Student: The target is a DUF7344 domain-containing protein from Natronoarchaeum, and the design is a 64-residue minibinder.

Target: MSEEYGSRGEQGDAERDDGPIEFDRLFSCLSTARRRYALYCIVETPATALSTTELVNELAALERRVSDEIPPRDEIELSLRHTHLPKLSSAGVIDYDPERSVVSYCGGRRADRWLARTMDAELDRPMD

Starting design: MSEEEERRALQEKLEQFRSIERKYEEALRSNVALDEEERRFYRFMLRDIRRRIRRLERKLARLR

In silico complex, binder last:
């Protein structure tokens, strides 16, 4: 399945086999800020499935806090349902059920470590 | 609302973004366990936040 990897895009690092499939797909998927923010919202609810309606609300609130531009909510919802959730699911980091309109995090240990660092940095979480 | 309130809000956001920038710089400098792919992603994130910082700085300059 070299196209699972070999289409990693290449250029300075394309000719060799990729590292773990999960991370390359995660990297490609998360180069888009909205997809990163959506994943952060999902990860903060790790024990239960999150409805897509709740996700849109949390994502809109997060983008108002951390983005330098404020997108319309319906744009967030449309792109989330039609583009970003499918891409996150295809990458294997979430379980997305469009019929039940729920999502949950299912990333592995490497994704957990990466997300802990990037969430701490991007979300600027208050310690107290 | 007022120009003063807008300036304050932008400066607060700029401080927030610079805190994020420092966290990425430190992660790249001090984290011994990063593999090449993770380091590539952190370099991308650092370039991204720096671009956002420059955009905010330009907005502040226009406000006087």
């Amino acid at each position: 399945m070299s196209e699972e990897y070999g289409s990693r895009g290449e250029q300075g690092d394309a000719e060799r086999d990729d590292g773990p499939i999960e991370f390359d797909r995660l990297f490609s998927c998360l180069s888009t800020a909205r997809r990163r923010y959506a994943l952060y919202c999902i990860v903060e609810t790790p024990a239960t499935a999150l409805s897509t309606t709740e996700l849109v609300n949390e994502l809109a609130a997060l983008e108002r806090r951390v983005s330098d531009e404020i997108p319309p909510r319906d744009e967030i919802e449309l792109s989330l349902r039609h583009t970003h959730l499918p891409k996150l699911s295809s990458a294997g980091v979430i379980d997305y059920d469009p019929e039940r309109s729920v999502v949950s995090y299912c990333g592995g240990r490497r994704a957990d470590r990466w997300l802990a660092r990037t969430m701490d940095a991007e979300l600027d979480r208050p310690m107290d | 609302m007022s120009e003063e309130e807008e300036r304050r809000a932008l400066q607060e956001k700029l401080e927030q973004f610079r805190s994020i920038e420092r966290k990425y710089e430190e992660a790249l400098r001090s984290n011994v366990a990063l593999d090449e792919e993770e380091r590539r992603f952190y370099r991308f994130m650092l370039r991204d936040i720096r671009r956002r910082i420059r955009r905010l700085e330009r907005k502040l300059a226009r406000l006087r």

How does the binder sit?

Tutor: All structures and outcomes here are computed predictions, with no binding measured. The binder uses two helices joined by a loop. On the first, I20 and Y24 lie against target A121. On the second, F41 nestles among target F27, L30, W114 and T118, while D48 and R55 form salt bridges farther along.

Student: The first step combines I20V, N31D, E37D and R52F. Binder I20 touches target A121 and E122, N31 grazes R117, E37 meets F23, and R52 hydrogen-bonds to Y37 near R36. How does the variant compare with the start?

Tutor: It is predicted to bind far worse, with no reliable placement. Trimming binder I20 or removing R52's polar group may hurt, but the mutations cannot be judged separately.

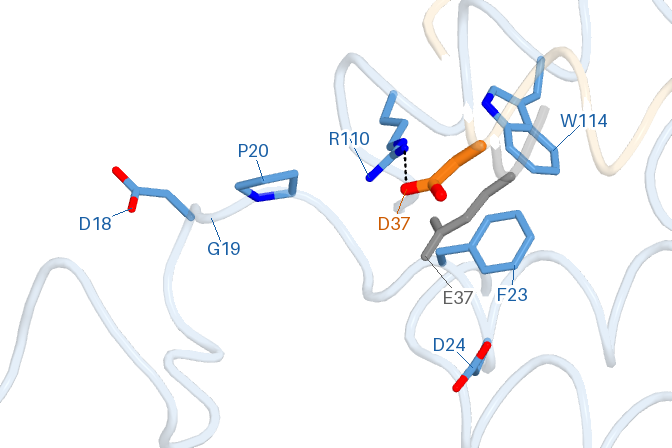
E37D near target F23 and R110, with the old side chain gray, the new one orange and target residues blue. Dashes in these pictures mark polar contacts in a single prediction; the text counts only contacts that most of the models share.

Student: Binder S19, on the first helix, brushes target D124. What happens to binding with S19F?

Tutor: It likely goes down, and the modelled placement becomes uncertain. A nonpolar ring may be a poor neighbor for that carboxylate.

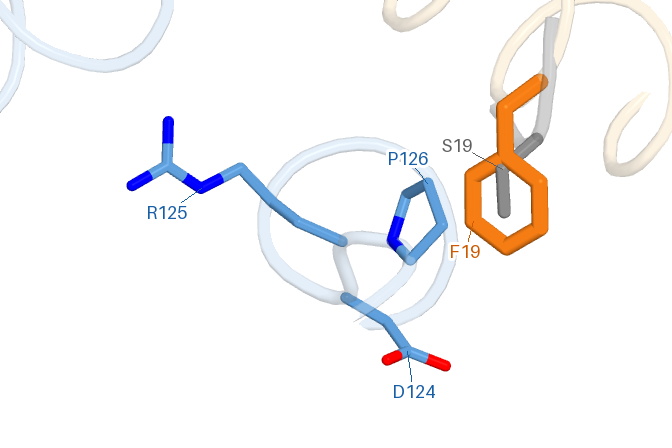
S19F beside target D124, R125 and P126.

Student: Binder R52 hydrogen-bonds to target Y37, near the like-charged R36. Is R52K better, worse or the same?

Tutor: About the same in the prediction, so the starting design stays. Lysine only skims target Y37, while binder Y42 gains a hydrogen bond to target T118. Small losses and gains may cancel.

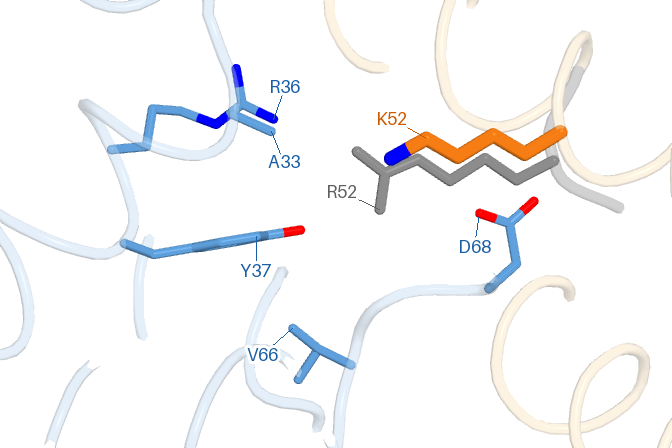
R52K near target R36, Y37 and D68.

Student: Back at binder S19, lightly touching target D124, how does binding compare following S19H?

Tutor: It is predicted to be better, making this the best design so far. Histidine hydrogen-bonds to target D124, which phenylalanine's ring cannot do, so reach combined with polarity probably helps. Salt bridges also appear from binder E37 to target R110, and from binder R52 to target D68 and E122.

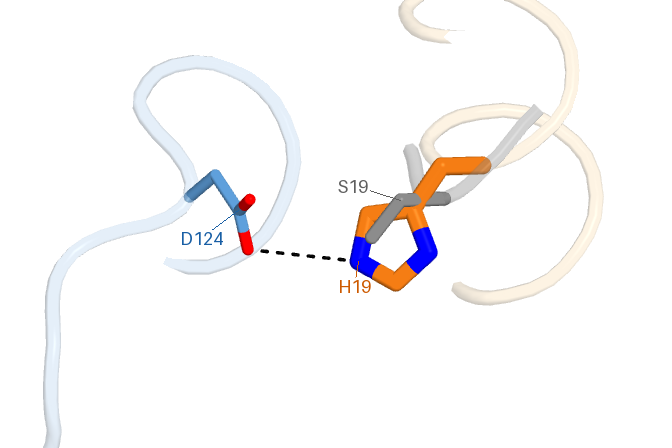
S19H beside target D124.

Student: On the second helix, E37 meets target F23 and R110, while E38 pairs with target R113 and R117 and rests on W114. What happens with E37W and E38L?

Tutor: Predicted binding drops sharply, with no convincing pose. Removing acids beside the target's arginines is a plausible cause, though neither mutation is isolated.

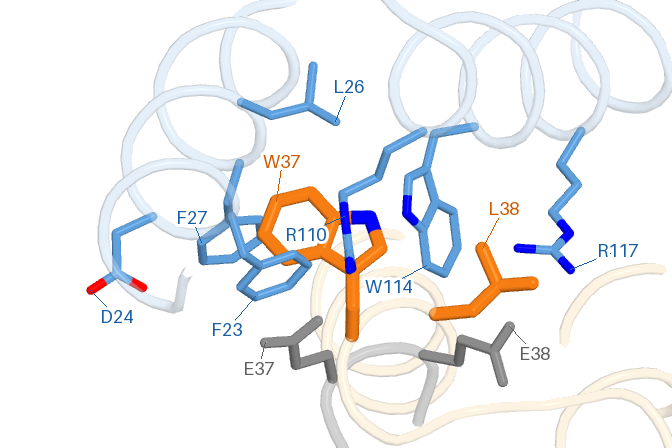
E37W and E38L laid onto the earlier design's pose, near target F23, R110, W114 and R117.

Student: Binder F41 sits among target F27, L30, W114 and T118. Is F41V better, worse or the same?

Tutor: Worse, as modelled. Valine touches target F23, F27 and W114 but no longer reaches L30 or T118, and binder H19 loses its hydrogen bond. The smaller side chain probably underfills this hydrophobic patch.

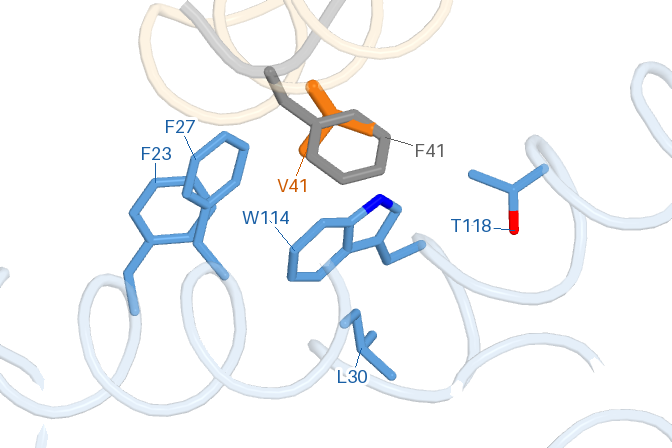
F41V among target F23, F27, L30, W114 and T118.

Student: E38D shortens the binder acid that contacts target R113, W114 and R117. How does it compare?

Tutor: It is predicted to bind far better and is carried forward. Aspartate pairs with target R110 and R113 and hydrogen-bonds to W114. Binder Y24 and A27 gain packing on target T118 and R117, although binder R40 loses its salt bridge. The shorter acid may let the helices settle more snugly.

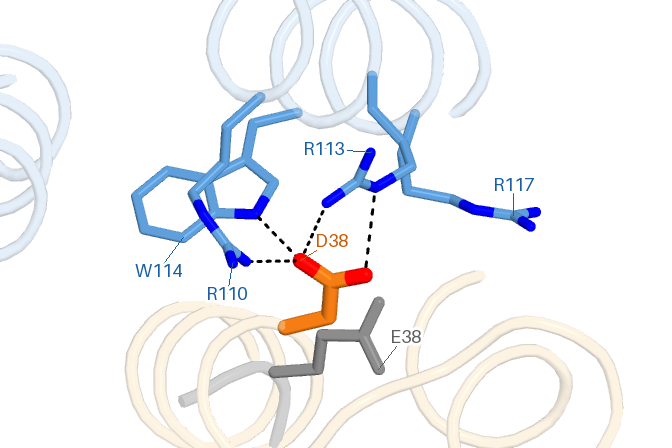
E38D among target R110, R113, W114 and R117.

Student: What happens with F41P, replacing the ring that lies against target F27, L30, W114 and T118?

Tutor: Binding is expected to fall steeply, and no dependable pose emerges. Proline removes the aromatic packing and, lacking a backbone amide hydrogen, may disturb the helix.

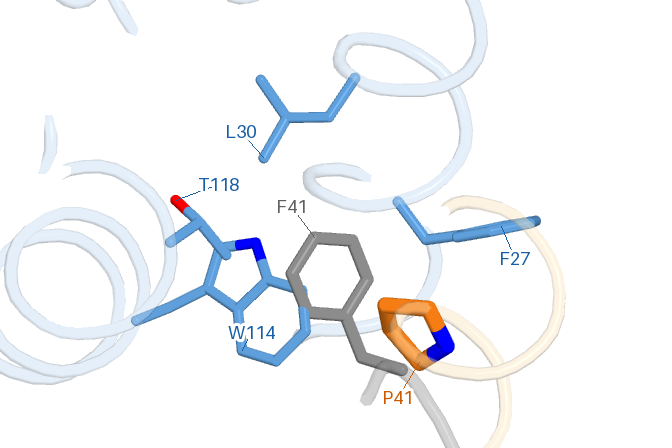
F41P near target F27, L30, W114 and T118.

Student: Binder A27 touches target R117, and F41 occupies that same patch. Is A27Y with F41S better, worse or the same?

Tutor: Far worse, by prediction. The binder adopts a different pose, with S41 against target H82 and T83, and Y27 lacking a steady partner. Given the other mutations at binder position 41, losing the ring is the likelier cause.

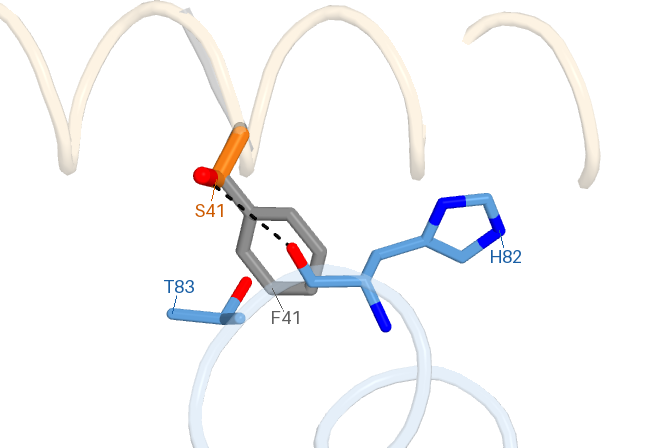
F41S near target H82 and T83, with the old binder laid onto the new pose.

Student: Binder E37 rests on target F23 and forms a salt bridge with R110. How does E37D alone compare?

Tutor: It is predicted to bind comparably and is not kept. Aspartate retains target F23 but loses R110, suggesting that this bridge is dispensable.

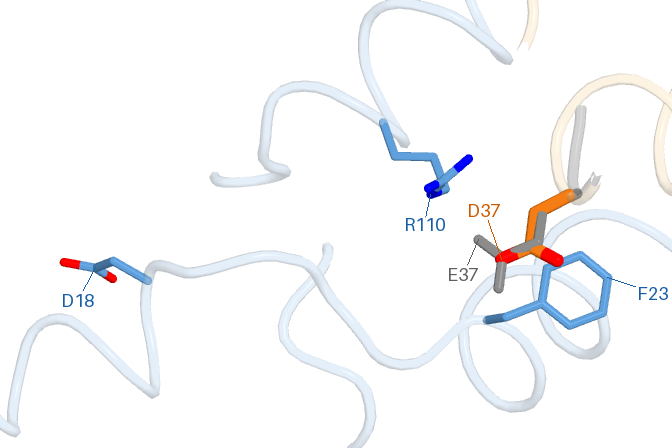
E37D near target D18, F23 and R110.

Student: Next come A9F, Q16H, N31D and M45L. Binder A9 and N31 have no steady partners, Q16 touches target P126, and M45 touches target R36. What happens to binding?

Tutor: The prediction has it going up, and all four are kept. Binder H16 meets target V66 and hydrogen-bonds to the backbone of E122. In the binder's loop, D31 pairs with target R117 and D35 with R113, while binder F9 and L45 make only glancing contact. The polar additions may explain the gain, but no single mutation can claim it.

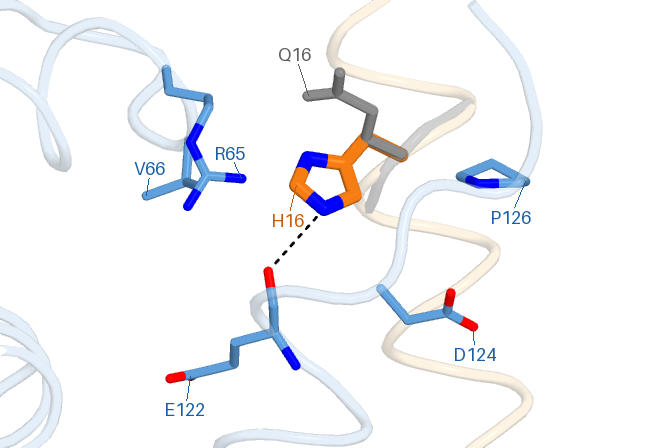
Q16H near target V66, E122 and P126.

Student: Binder E37 now leans on target F23 and R110. Is E37L better, worse or the same?

Tutor: About the same, as computed, so glutamate stays. Leucine touches both residues too, suggesting that packing here needs no negative charge.

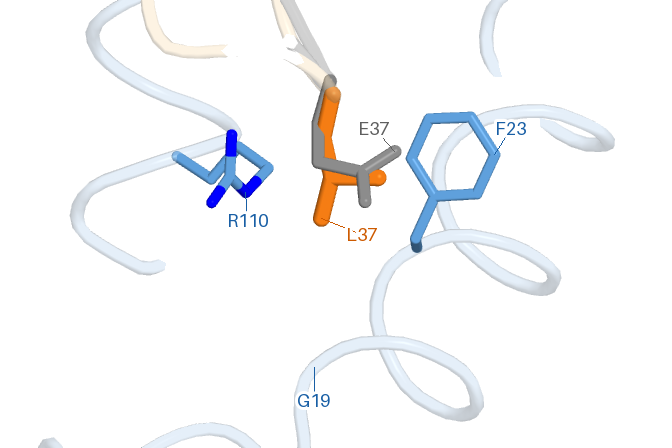
E37L beside target F23 and R110.

Student: Binder K23 pairs with target D120 and D124, binder D35 and D38 with target R110 and R113, and binder E37 touches target F23 and R110. How does binding compare following K23E, D35H, E37K and D38F?

Tutor: It is predicted to be far worse, without a trustworthy pose. Together these mutations put an acid beside target acids and strip negative charge from beside target arginines, probably spoiling the charge match.

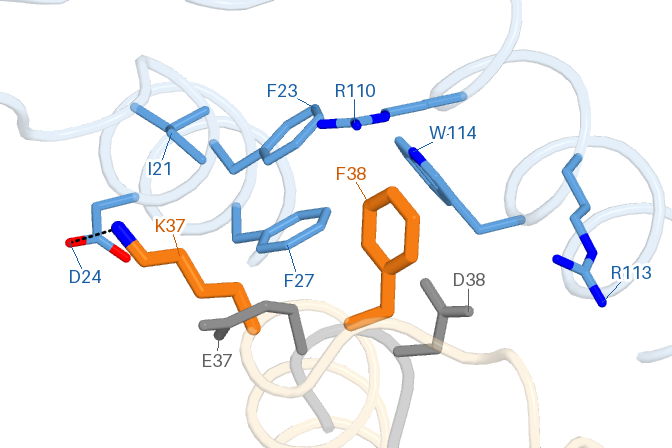
E37K and D38F near target F23, R110, R113 and W114.

Student: What happens with E37D and L45I? Binder E37 lies against target F23 and R110, while L45 grazes target L30, R36 and T118.

Tutor: Predicted binding stays about level, and neither is kept. Binder D37 retains target F23 and bridges to R110, and binder I45 rests on target R36. These contacts don't explain the lack of gain.

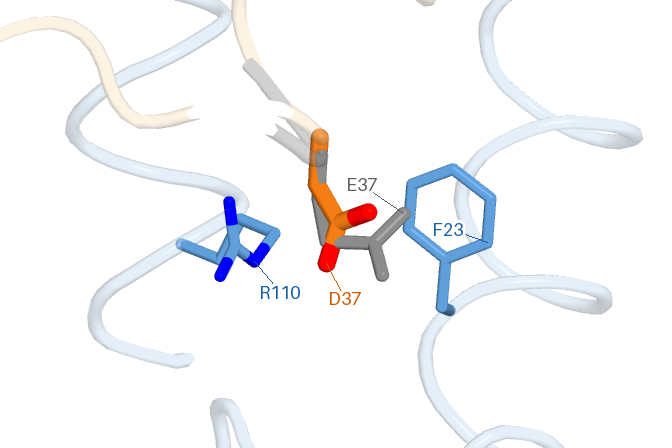
E37D beside target F23 and R110.

Student: Binder E15 just reaches target P126, and Y42 lies on target W114 and R117. Is E15A with Y42F better, worse or the same?

Tutor: Better in the prediction, so both join the best design so far. Binder A15 has no steady partner, F42 keeps tyrosine's neighbors, and F9, Y24 and L34 gain packing on target D68, T118 and R117, respectively. Shedding a hydroxyl or an acid may help, but the contacts don't settle which.

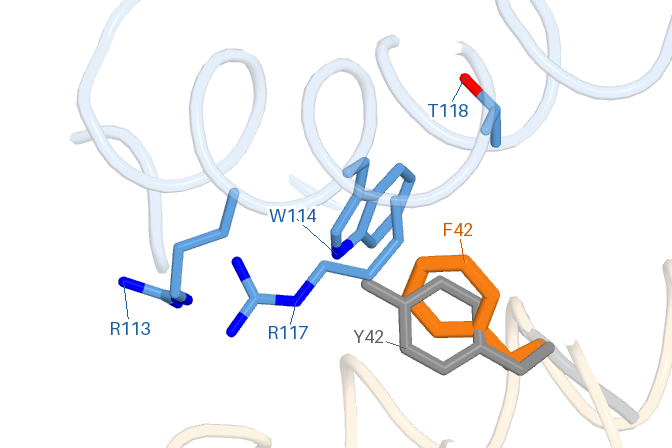
Y42F beside target W114 and R117.

Student: Now F9Y, A33Q, F41R and F42Q. Binder F9 touches target D68, and A33 skims R113 and R117. Binder F41 and F42 together cover target F27, L30, W114 and R117. How does this compare?

Tutor: It is expected to bind far worse, and its placement is unresolved. Putting charged and polar groups against the hydrophobic patch is the likeliest problem, though nothing separates the four.

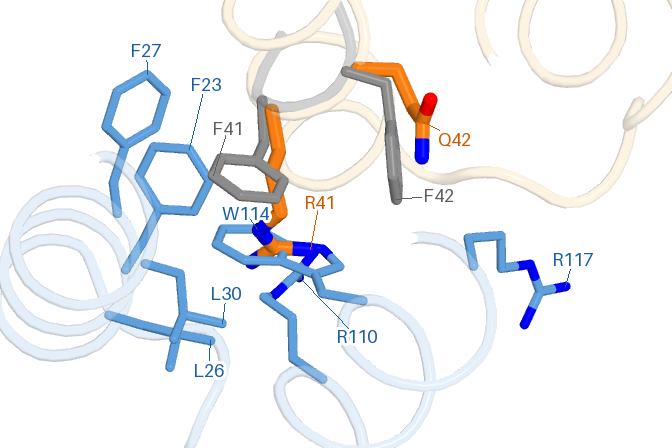
F41R and F42Q laid onto the earlier design's pose, near target F27, L30, W114 and R117.

Student: Binder A27 now lacks a steady contact, and F44 rests on target F27 and S31. What happens with A27L and F44Y?

Tutor: Modelled binding hardly moves, so neither is adopted. Binder L27 reaches target R117 and Y44 keeps the same neighbors, but binder Y24 loses target T118, perhaps offsetting the added packing.

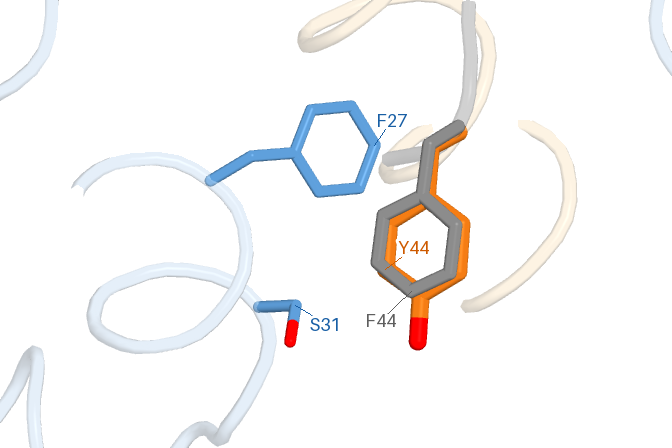
F44Y beside target F27 and S31.

Student: Is F44Y alone, at that contact with target F27 and S31, better, worse or the same?

Tutor: Again about the same by prediction, and phenylalanine stays. The ring keeps its partners, so the hydroxyl seems tolerated without adding much.

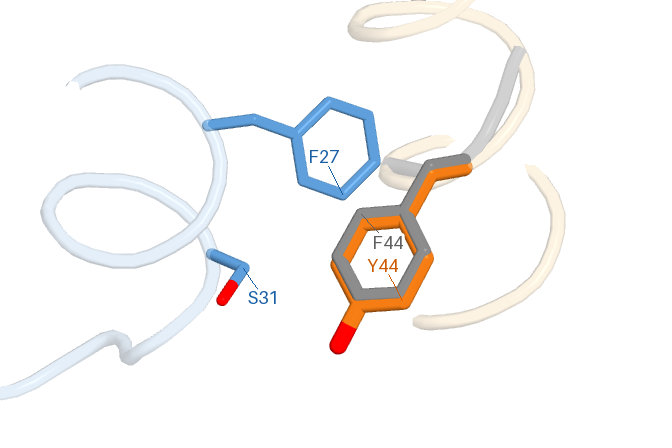
F44Y on its own, near target F27 and S31.

Student: Binder R40 lies against target F23. How does binding compare following R40F?

Tutor: It is predicted to be comparable, so arginine remains. Phenylalanine reaches target F27 as well as F23, but packing at this edge of the patch apparently adds little.

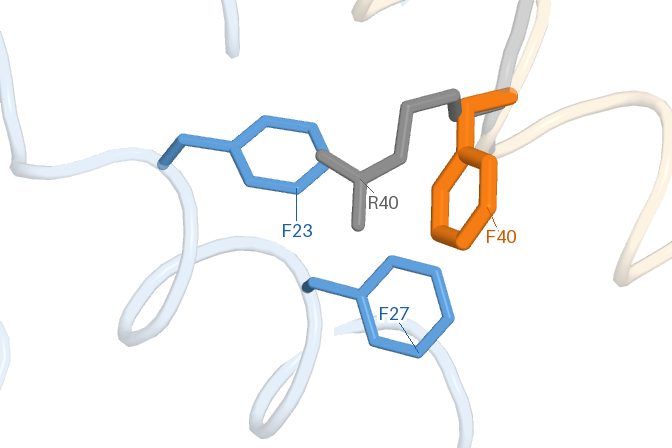
R40F beside target F23 and F27.

Student: Which design comes out best overall?

Tutor: The one carrying A9F, E15A, Q16H, S19H, N31D, E38D, Y42F and M45L. It is predicted to bind far better than the start, with a confidently modelled interface.

Final design: MSEEEERRFLQEKLAHFRHIERKYEEALRSDVALDEEDRRFFRFLLRDIRRRIRRLERKLARLR

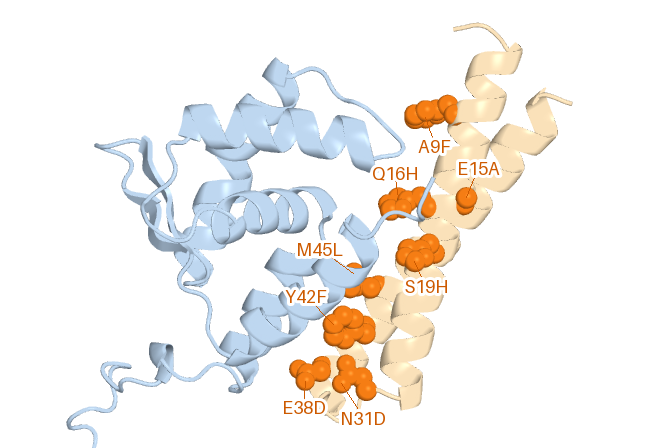
The final complex, with the target pale blue, the binder pale orange and side chains that differ from the start as orange spheres.

Student: What does this target want from a binder?

Tutor: The predictions favor an aromatic center bordered by matching charges. Binder F41 covers target F27, L30 and W114, flanked by rings at 42 and 44. Aspartate at binder position 38 gives the largest gain from a lone mutation, engaging target R110, R113 and W114, and the loop acids D31 and D35 complement the same arginine-rich stretch.

On the binder's first helix, the predictions favor histidine at 19, hydrogen-bonding to target D124. Binder I20 and Y24 pack around target A121, H16 bonds to the backbone of target E122, and K23 pairs with target D120 and D124, though their separate contributions are untested.

The predictions argue against small or polar residues or proline at binder position 41, phenylalanine at 19, and combinations that remove the acid at 38. There is latitude for aspartate or leucine at 37, phenylalanine at 40, tyrosine at 44 and lysine at 52, each leaving predicted binding about the same.